Client: The target is ferredoxin from Cyanobacteriota: MKMNRASDKTLLEKNVHSLGLNQIQRHVLLCADQTKPKCCSKQASLDSWDYLKTRLKQLKLDQPTQERPSCIFRTKANCLRVCASGPILVVYPDGVWYRNATPEVIERIIQEHLIGNKIVEDYAFLVHPLPESDQSPISDAAGAKRANRQSPPQITPEKIARVDQPKSPWRKIFQRFWKG

The starting minibinder is: SARALIRAFERKARRVIRYMKRKGLSEEFIREIERKFRRAKRALQEFVREVLERNGSLSEDDLRRMRYFINAVIVRAEYLVRKALNGEDDDDN

This is the structural model for those sequences.
């Protein structure tokens, strides 16, 4: 039996460090490579995933640096259970859910939300920040109280009414480009 | 200005195509990327035309949205080129 502990422990520690797992500021999940592509085509979702991955790497946001000891983590999810207006992207802990996350929209999310700390309201359909938990798991229902003693979130939730912001031609024209 | 942004897009697109030719990528693949760039230019021109018809001028927000679109098109093309030259690991590293 050779799969022991010291080698595995070192590999896990290397991964924690190289991936910055204990320095994640935000976690981006993107619905892509779906078994049942109800919200958009599988290819469109993979195009968006490839863009997200490539762009975060180019900007060095996917790993901590000496100047910025934090990173943006990214995960491809088979399904986020929102089966419309895809690709669907969510940013945690901010709890901002985005629709139509084409490469162009992802670029806006990166620049305005992940870097600029401002929600991209044109594409956000839900804002529900996760409460901060500094304690035990689910059995701590009082955790909601502790989350409430937090200062207002850095990202101010806005009503999703602006999700249906009408009729800007860039929305129609550019979305069509990414669909074809 | 909107014209300046479209000219910048054309320069970046031409640079990508020149690089593809220099690296010996197939004519079929080069034509595919060129077709995407032509479609993107048409989308930019259509956007400018429609905004001018509706509003008379382009706002700073309109120009910013054009820049996001241009960047996305170019970065995606560069990714496809890199993938064709070097392959891509199927893992999500």
């Amino acid at each position: 039996m050779k799969m022991n502990r010291a080698s595995d422990k070192t590999l896990l520690e290397k991964n924690v460090h190289s991936l910055g797992l204990n320095q994640i500021q935000r976690h981006v999940l993107l619905c892509a490579d779906q078994t049942k592509p109800k919200c958009c085509s599988k290819q469109a979702s993979l195009d968006s995933w490839d863009y997200l991955k490539t762009r975060l790497k180019q900007l060095k946001l996917d790993q901590p640096t000496q100047e910025r000891p934090s990173c943006i983590f990214r995960t491809k999810a088979n399904c986020l259970r929102v089966c419309a207006s895809g690709p669907i992207l969510v940013v945690y802990p901010d709890g901002v859910w985005y629709r139509n996350a084409t490469p162009e929209v992802i670029e806006r999310i990166i620049q305005e939300h992940l870097i600029g700390n401002k929600i991209v309201e044109d594409y956000a359909f839900l804002v529900h920040p996760l409460p901060e938990s500094d304690q035990s798991p689910i059995s701590d229902a009082a955790g909601a109280k502790r989350a409430n003693r937090q200062s207002p979130p850095q990202i101010t939730p806005e009503k999703i009414a602006r999700v249906d912001q009408p009729k800007s031609p860039w929305r129609k024209i550019f979305q069509r480009f990414w669909k074809g | 200005s909107a014209r300046a942004l479209i000219r910048a897009f054309e320069r970046k697109a031409r640079r990508v195509i020149r690089y593809m030719k220099r690296k010996g990528l197939s004519e079929e693949f080069i034509r595919e990327i060129e077709r995407k760039f032509r479609r993107a230019k048409r989308a930019l021109q259509e956007f400018v035309r429609e905004v001018l018809e509706r509003n008379g001028s382009l706002s700073e927000d309109d120009l910013r949205r054009m820049r996001y679109f241009i960047n996305a098109v170019i970065v995606r093309a560069e990714y496809l080129v890199r993938k064709a030259l070097n392959g891509e690991d199927d893992d999500d590293n």

Consultant: Every structure and binding outcome here is a prediction, with no measurements behind it.

Client: How's binding affected by mutating the binder's phenylalanine 69 to valine?

Consultant: Negatively, by prediction. Phe69, on helix 3, nestles against the target's Glu104, Phe174, Phe177 and Trp178. Valine is probably too small to fill that aromatic cluster, though the variant cannot be placed reliably. The starting design remains the baseline.

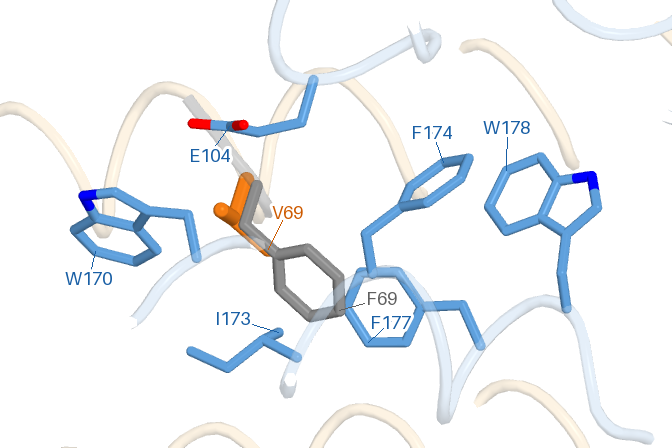
Phenylalanine 69 to valine, with the old side chain gray, the new one orange, and target residues including Phe174, Phe177 and Trp178 blue. The close-ups each come from a single predicted structure, whose polar contacts are dashed; the description keeps to bonds found in a majority of the models.

Client: What verdict would you give phenylalanine 47 to tryptophan?

Consultant: Unfavourable; predicted binding goes down. Phe47, on helix 2, lies against the target's Pro169, Trp170 and Phe174. The variant's binding geometry is uncertain, but the larger ring may not fit there. Phe47 stays.

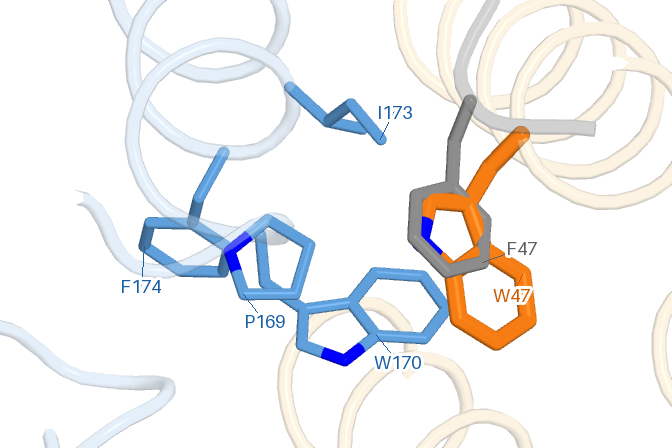
Phenylalanine 47 to tryptophan, beside target Pro169, Trp170 and Phe174.

Client: What happens to binding with arginine 39 to valine, alanine 43 to glutamine and arginine 65 to lysine together?

Consultant: It likely goes down, so none is kept. On helix 2, Arg39 hydrogen-bonds to the backbone of target Phe177 and Ala43 meets target Phe174. On helix 3, Arg65 forms a salt bridge with target Asp122. With three mutations and no dependable model of the complex, the loss cannot be assigned to one.

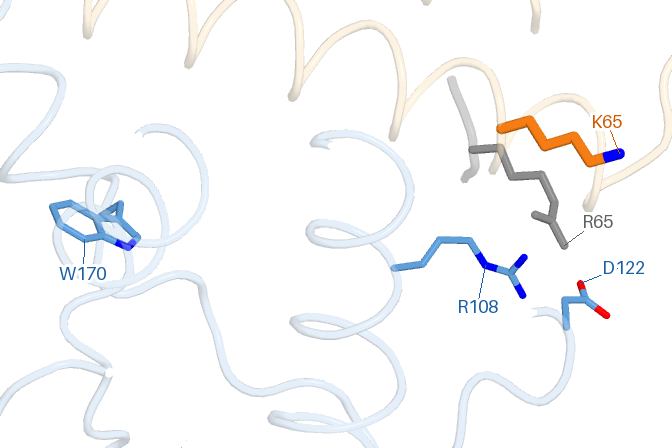
Arginine 65 to lysine, with target Arg108, Asp122 and Trp170.

Client: Tell me what arginine 65 to leucine alone does to affinity.

Consultant: Lowers it, in the prediction, so Arg65 stays. It sits near the like-charged target Arg108, but also pairs with Asp122 and touches Trp170. Losing that salt bridge may outweigh any relief from repulsion, although leucine's placement is unresolved.

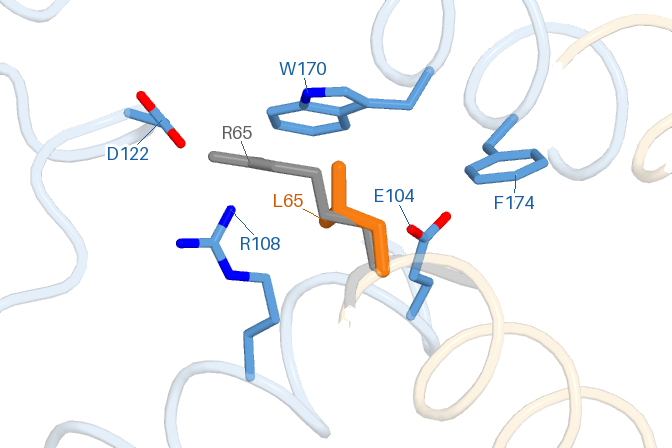
Arginine 65 to leucine, overlaid on the baseline pose near target Arg108, Asp122 and Trp170.

Client: How's binding affected by tyrosine 68 to histidine?

Consultant: Negatively, as modelled. Tyr68, on helix 3, lies along the target's Glu107, Arg108, Gln111 and Glu112, hydrogen-bonding to the last. No trustworthy arrangement emerges for the variant, but the shorter histidine may fail to span that stretch. The baseline stands.

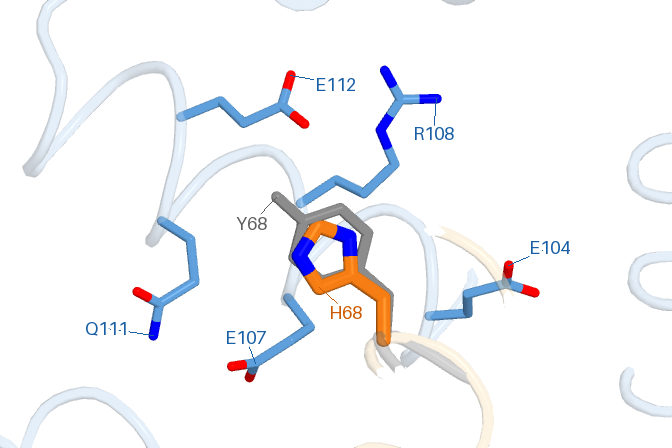
Tyrosine 68 to histidine, overlaid on the baseline pose beside target Glu107, Arg108, Gln111 and Glu112.

Client: What's your verdict on arginine 76 to methionine?

Consultant: Favourable; predicted binding goes up. Arg76, on helix 3, makes a salt bridge with target Asp47. Methionine still touches Asp47 and also reaches the target's Tyr51 and Trp178, suggesting that this spot suits a flexible nonpolar chain better than a charge. Elsewhere, binder Leu80 gains contact with Trp178, while binder Glu46 loses its salt bridge to target Arg176. This becomes the baseline.

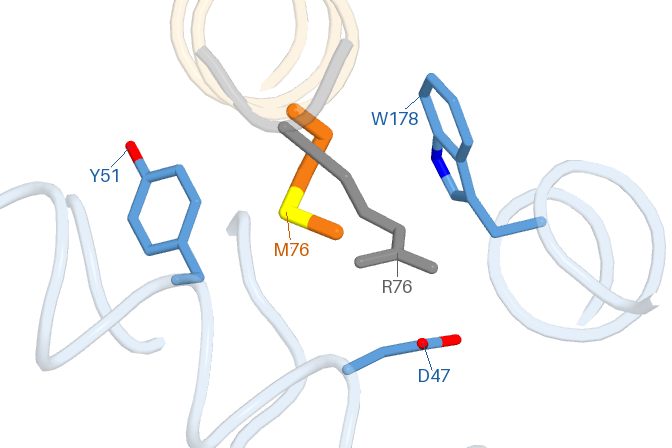
Arginine 76 to methionine, among target Asp47, Tyr51 and Trp178.

Client: What happens to binding in the asparagine 71 to methionine variant?

Consultant: It is expected to go up. Asn71, on helix 3, hydrogen-bonds to target Glu107. Methionine gives up that bond but rests against both Glu107 and target Arg55, which binder Val75 now meets too. The longer reach probably helps, and Met71 is carried forward.

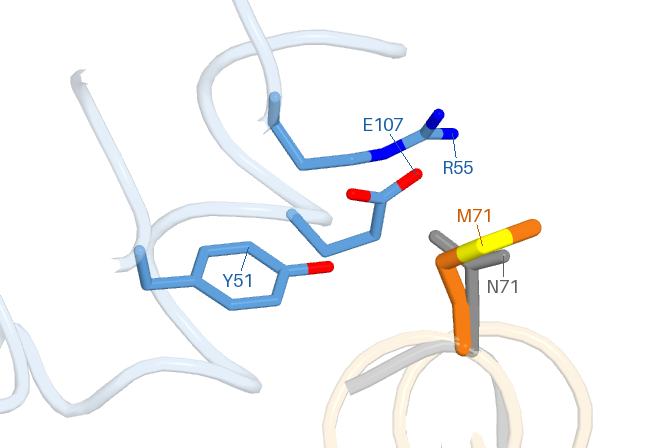
Asparagine 71 to methionine, with target Tyr51, Arg55 and Glu107.

Client: Tell me what asparagine 93 to glutamine does to affinity.

Consultant: Leaves it about unchanged, by prediction. The binder's last residue only grazes target Trp49, and glutamine adds just a brush with target Lys76. A loose tail plausibly gains little from extra length, so Asn93 stays.

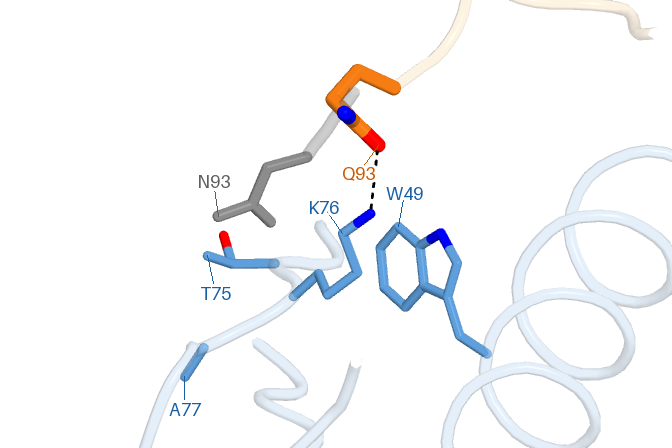
Asparagine 93 to glutamine, near target Trp49 and Lys76.

Client: How's binding affected by tyrosine 79 to isoleucine?

Consultant: Positively, in the model. Tyr79, on helix 3, hydrogen-bonds to target Asp50. Isoleucine sits against Asp50 and target Thr54, while binder Lys83 gains a salt bridge to Asp50. The compact side chain may fit this target helix better and let lysine take over the polar role. Ile79 joins the baseline.

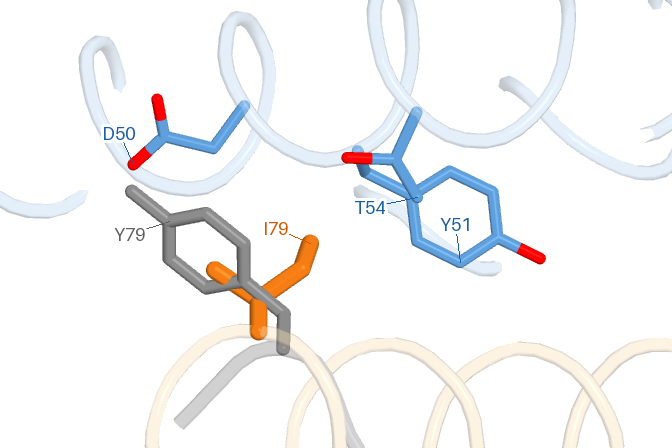
Tyrosine 79 to isoleucine, beside target Asp50, Tyr51 and Thr54.

Client: What verdict would you give glutamate 50 to valine, alanine 72 to isoleucine and asparagine 93 to glutamate together?

Consultant: Strongly unfavourable; predicted binding drops a long way. Binder position 50 has no stable contact either way, and the tail loses a backbone hydrogen bond to target Arg74. Ala72, on helix 3, is enclosed by the target's Tyr51, Pro103, Glu104 and Phe174. Isoleucine extends to target Glu107 as well, while binder Met71 loses that partner and binder Arg65 loses its salt bridge. Crowding at 72 is plausible, but no variant isolates it. All three are dropped.

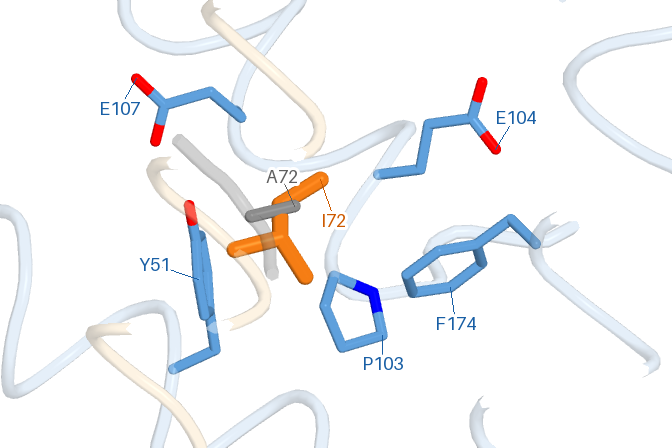
Alanine 72 to isoleucine, among target Tyr51, Pro103, Glu104, Glu107 and Phe174.

Client: What happens to binding with leucine 44 to histidine, leucine 80 to phenylalanine and lysine 83 to tyrosine?

Consultant: It is predicted to stay put. On helix 2, position 44 trades contact with target Trp170 for a faint touch on Phe174. On helix 3, position 80 moves from target Trp178 to Asp47, and Tyr83 replaces the salt bridge to target Asp50 with a hydrogen bond and packing. These exchanges may cancel out, and the baseline is retained.

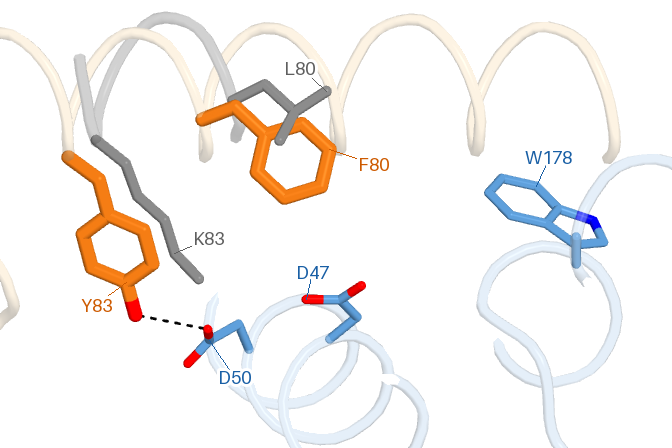
Lysine 83 to tyrosine and leucine 80 to phenylalanine, with target Asp47, Asp50 and Trp178.

Client: Tell me what methionine 71 to glutamate does to affinity.

Consultant: Leaves it much the same, as computed. Glutamate keeps the contacts with target Arg55 and Glu107 and adds a salt bridge to Arg55, perhaps offset by repulsion from Glu107. Reaching Arg55 therefore seems to matter more here than being nonpolar. Met71 stays.

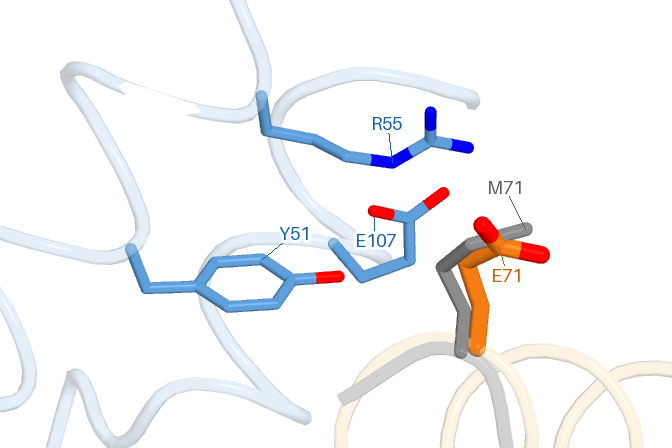
Methionine 71 to glutamate, beside target Arg55 and Glu107.

Client: How's binding affected by arginine 39 to isoleucine?

Consultant: It isn't, really, in the prediction. In this baseline, Arg39 only skims the target's Arg176, Phe177 and Gly180. Isoleucine settles against Phe177, which apparently does no more than replace those light contacts. Arg39 is kept.

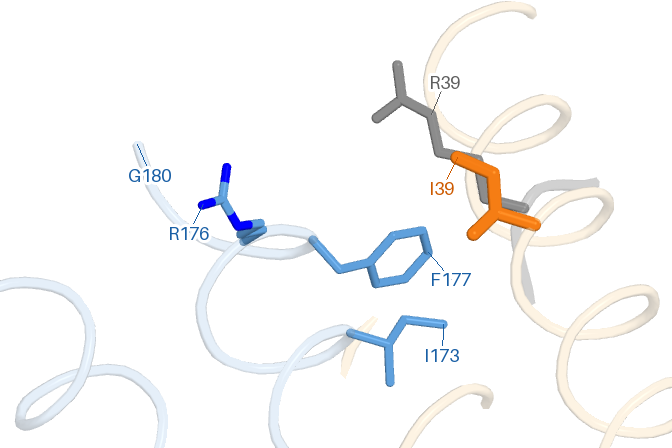
Arginine 39 to isoleucine, near target Arg176, Phe177 and Gly180.

Client: What's your verdict on lysine 36 to methionine, valine 73 to alanine and leucine 80 to lysine?

Consultant: Favourable; modelled binding goes up, and all three enter the baseline. Met36, on helix 2, stays against target Phe177 but loses lysine's hydrogen bond to that residue's backbone and its contact with target Trp178. On helix 3, Ala73 gives up Phe177 and only brushes Trp178, while Lys80 leaves Trp178 for a slight touch on target Asp47.

Those local losses don't explain the gain. Helix 2 may seat itself better, since binder Ala40, Leu44 and Glu46 pick up target Phe177, Phe174 and Ile173 respectively, although other contacts lapse. No single mutation can take the credit.

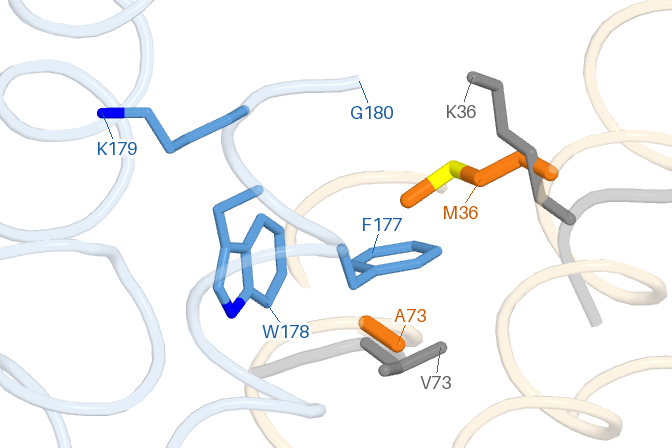
Lysine 36 to methionine and valine 73 to alanine, beside target Phe177 and Trp178.

Client: What happens to binding in the arginine 64 to glycine variant?

Consultant: It is expected to stay level. Arg64, on helix 3, forms a salt bridge with target Glu112 in the starting design but hardly reaches it in this baseline. Glycine makes no lasting contact, so there seems little to lose or gain. The mutation is not kept.

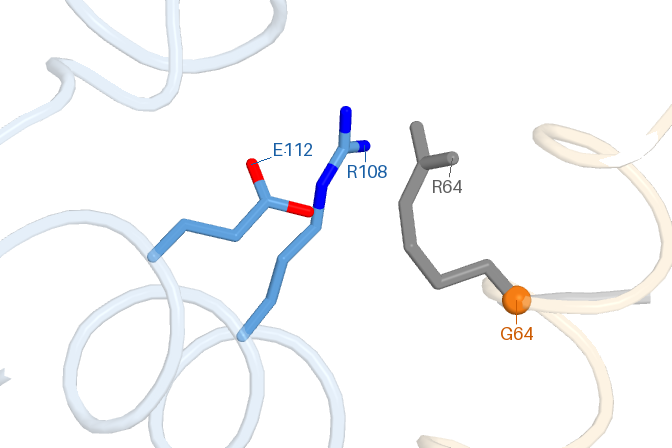
Arginine 64 to glycine, near target Arg108 and Glu112.

Client: Tell me what valine 51 to tyrosine does to affinity.

Consultant: Leaves it essentially unchanged, by prediction. Binder Val51, on helix 2, already touches target Trp170. Tyrosine adds a hydrogen bond to it, but binder Asp61 comes close to the like-charged target Glu112, which may offset the benefit. Val51 stays.

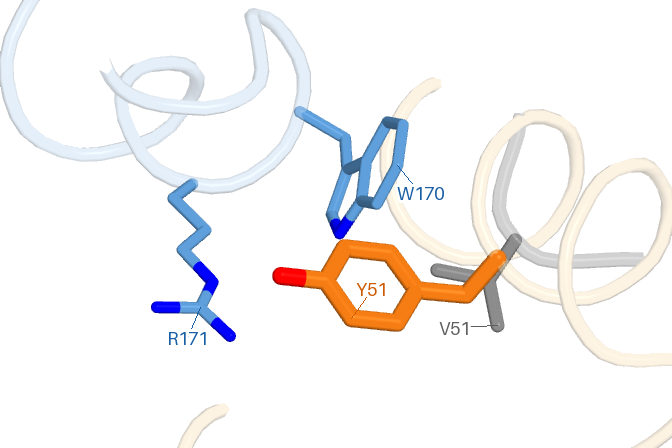
Valine 51 to tyrosine, with target Trp170 and Arg171.

Client: Which design comes out best overall?

Consultant: The one carrying Met36, Met71, Ala73, Met76, Ile79 and Lys80. Its predicted binding is far better than the starting design's, and its interface is modelled with confidence.

Its sequence is: SARALIRAFERKARRVIRYMKRKGLSEEFIREIERMFRRAKRALQEFVREVLERNGSLSEDDLRRMRYFIMAAIVMAEIKVRKALNGEDDDDN

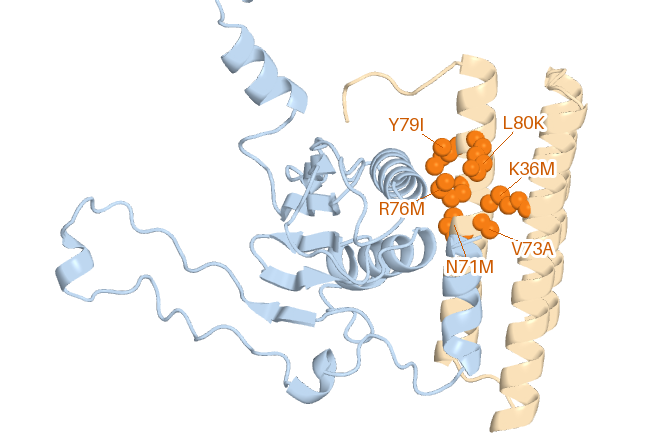
The whole final complex, with the target pale blue, the binder pale orange and side chains that differ from the start as orange spheres.

Client: So what does this target want from a binder?

Consultant: The predictions favour two helices gathered around the target's Trp170, Phe174, Phe177 and Trp178, with phenylalanine at binder positions 47 and 69. They also favour keeping Tyr68 along the target helix bearing Glu112, and Arg65 paired with target Asp122.

Facing the target's Asp47 to Arg55 stretch, they prefer a flexible nonpolar residue at 76, a compact hydrophobic one at 79, and a side chain at 71 long enough to reach Arg55, whether methionine or glutamate. Met36, Ala73 and Lys80 are supported only as a set, and single mutations at 39, 51, 64 and 93 make little difference.

They argue against shrinking the binder's Phe69 or Tyr68, enlarging Phe47, making Arg65 nonpolar and, less certainly, adding bulk at Ala72. An extra hydrogen bond or salt bridge does not by itself promise better predicted binding; side chains that fit the target's surface appear to count for more.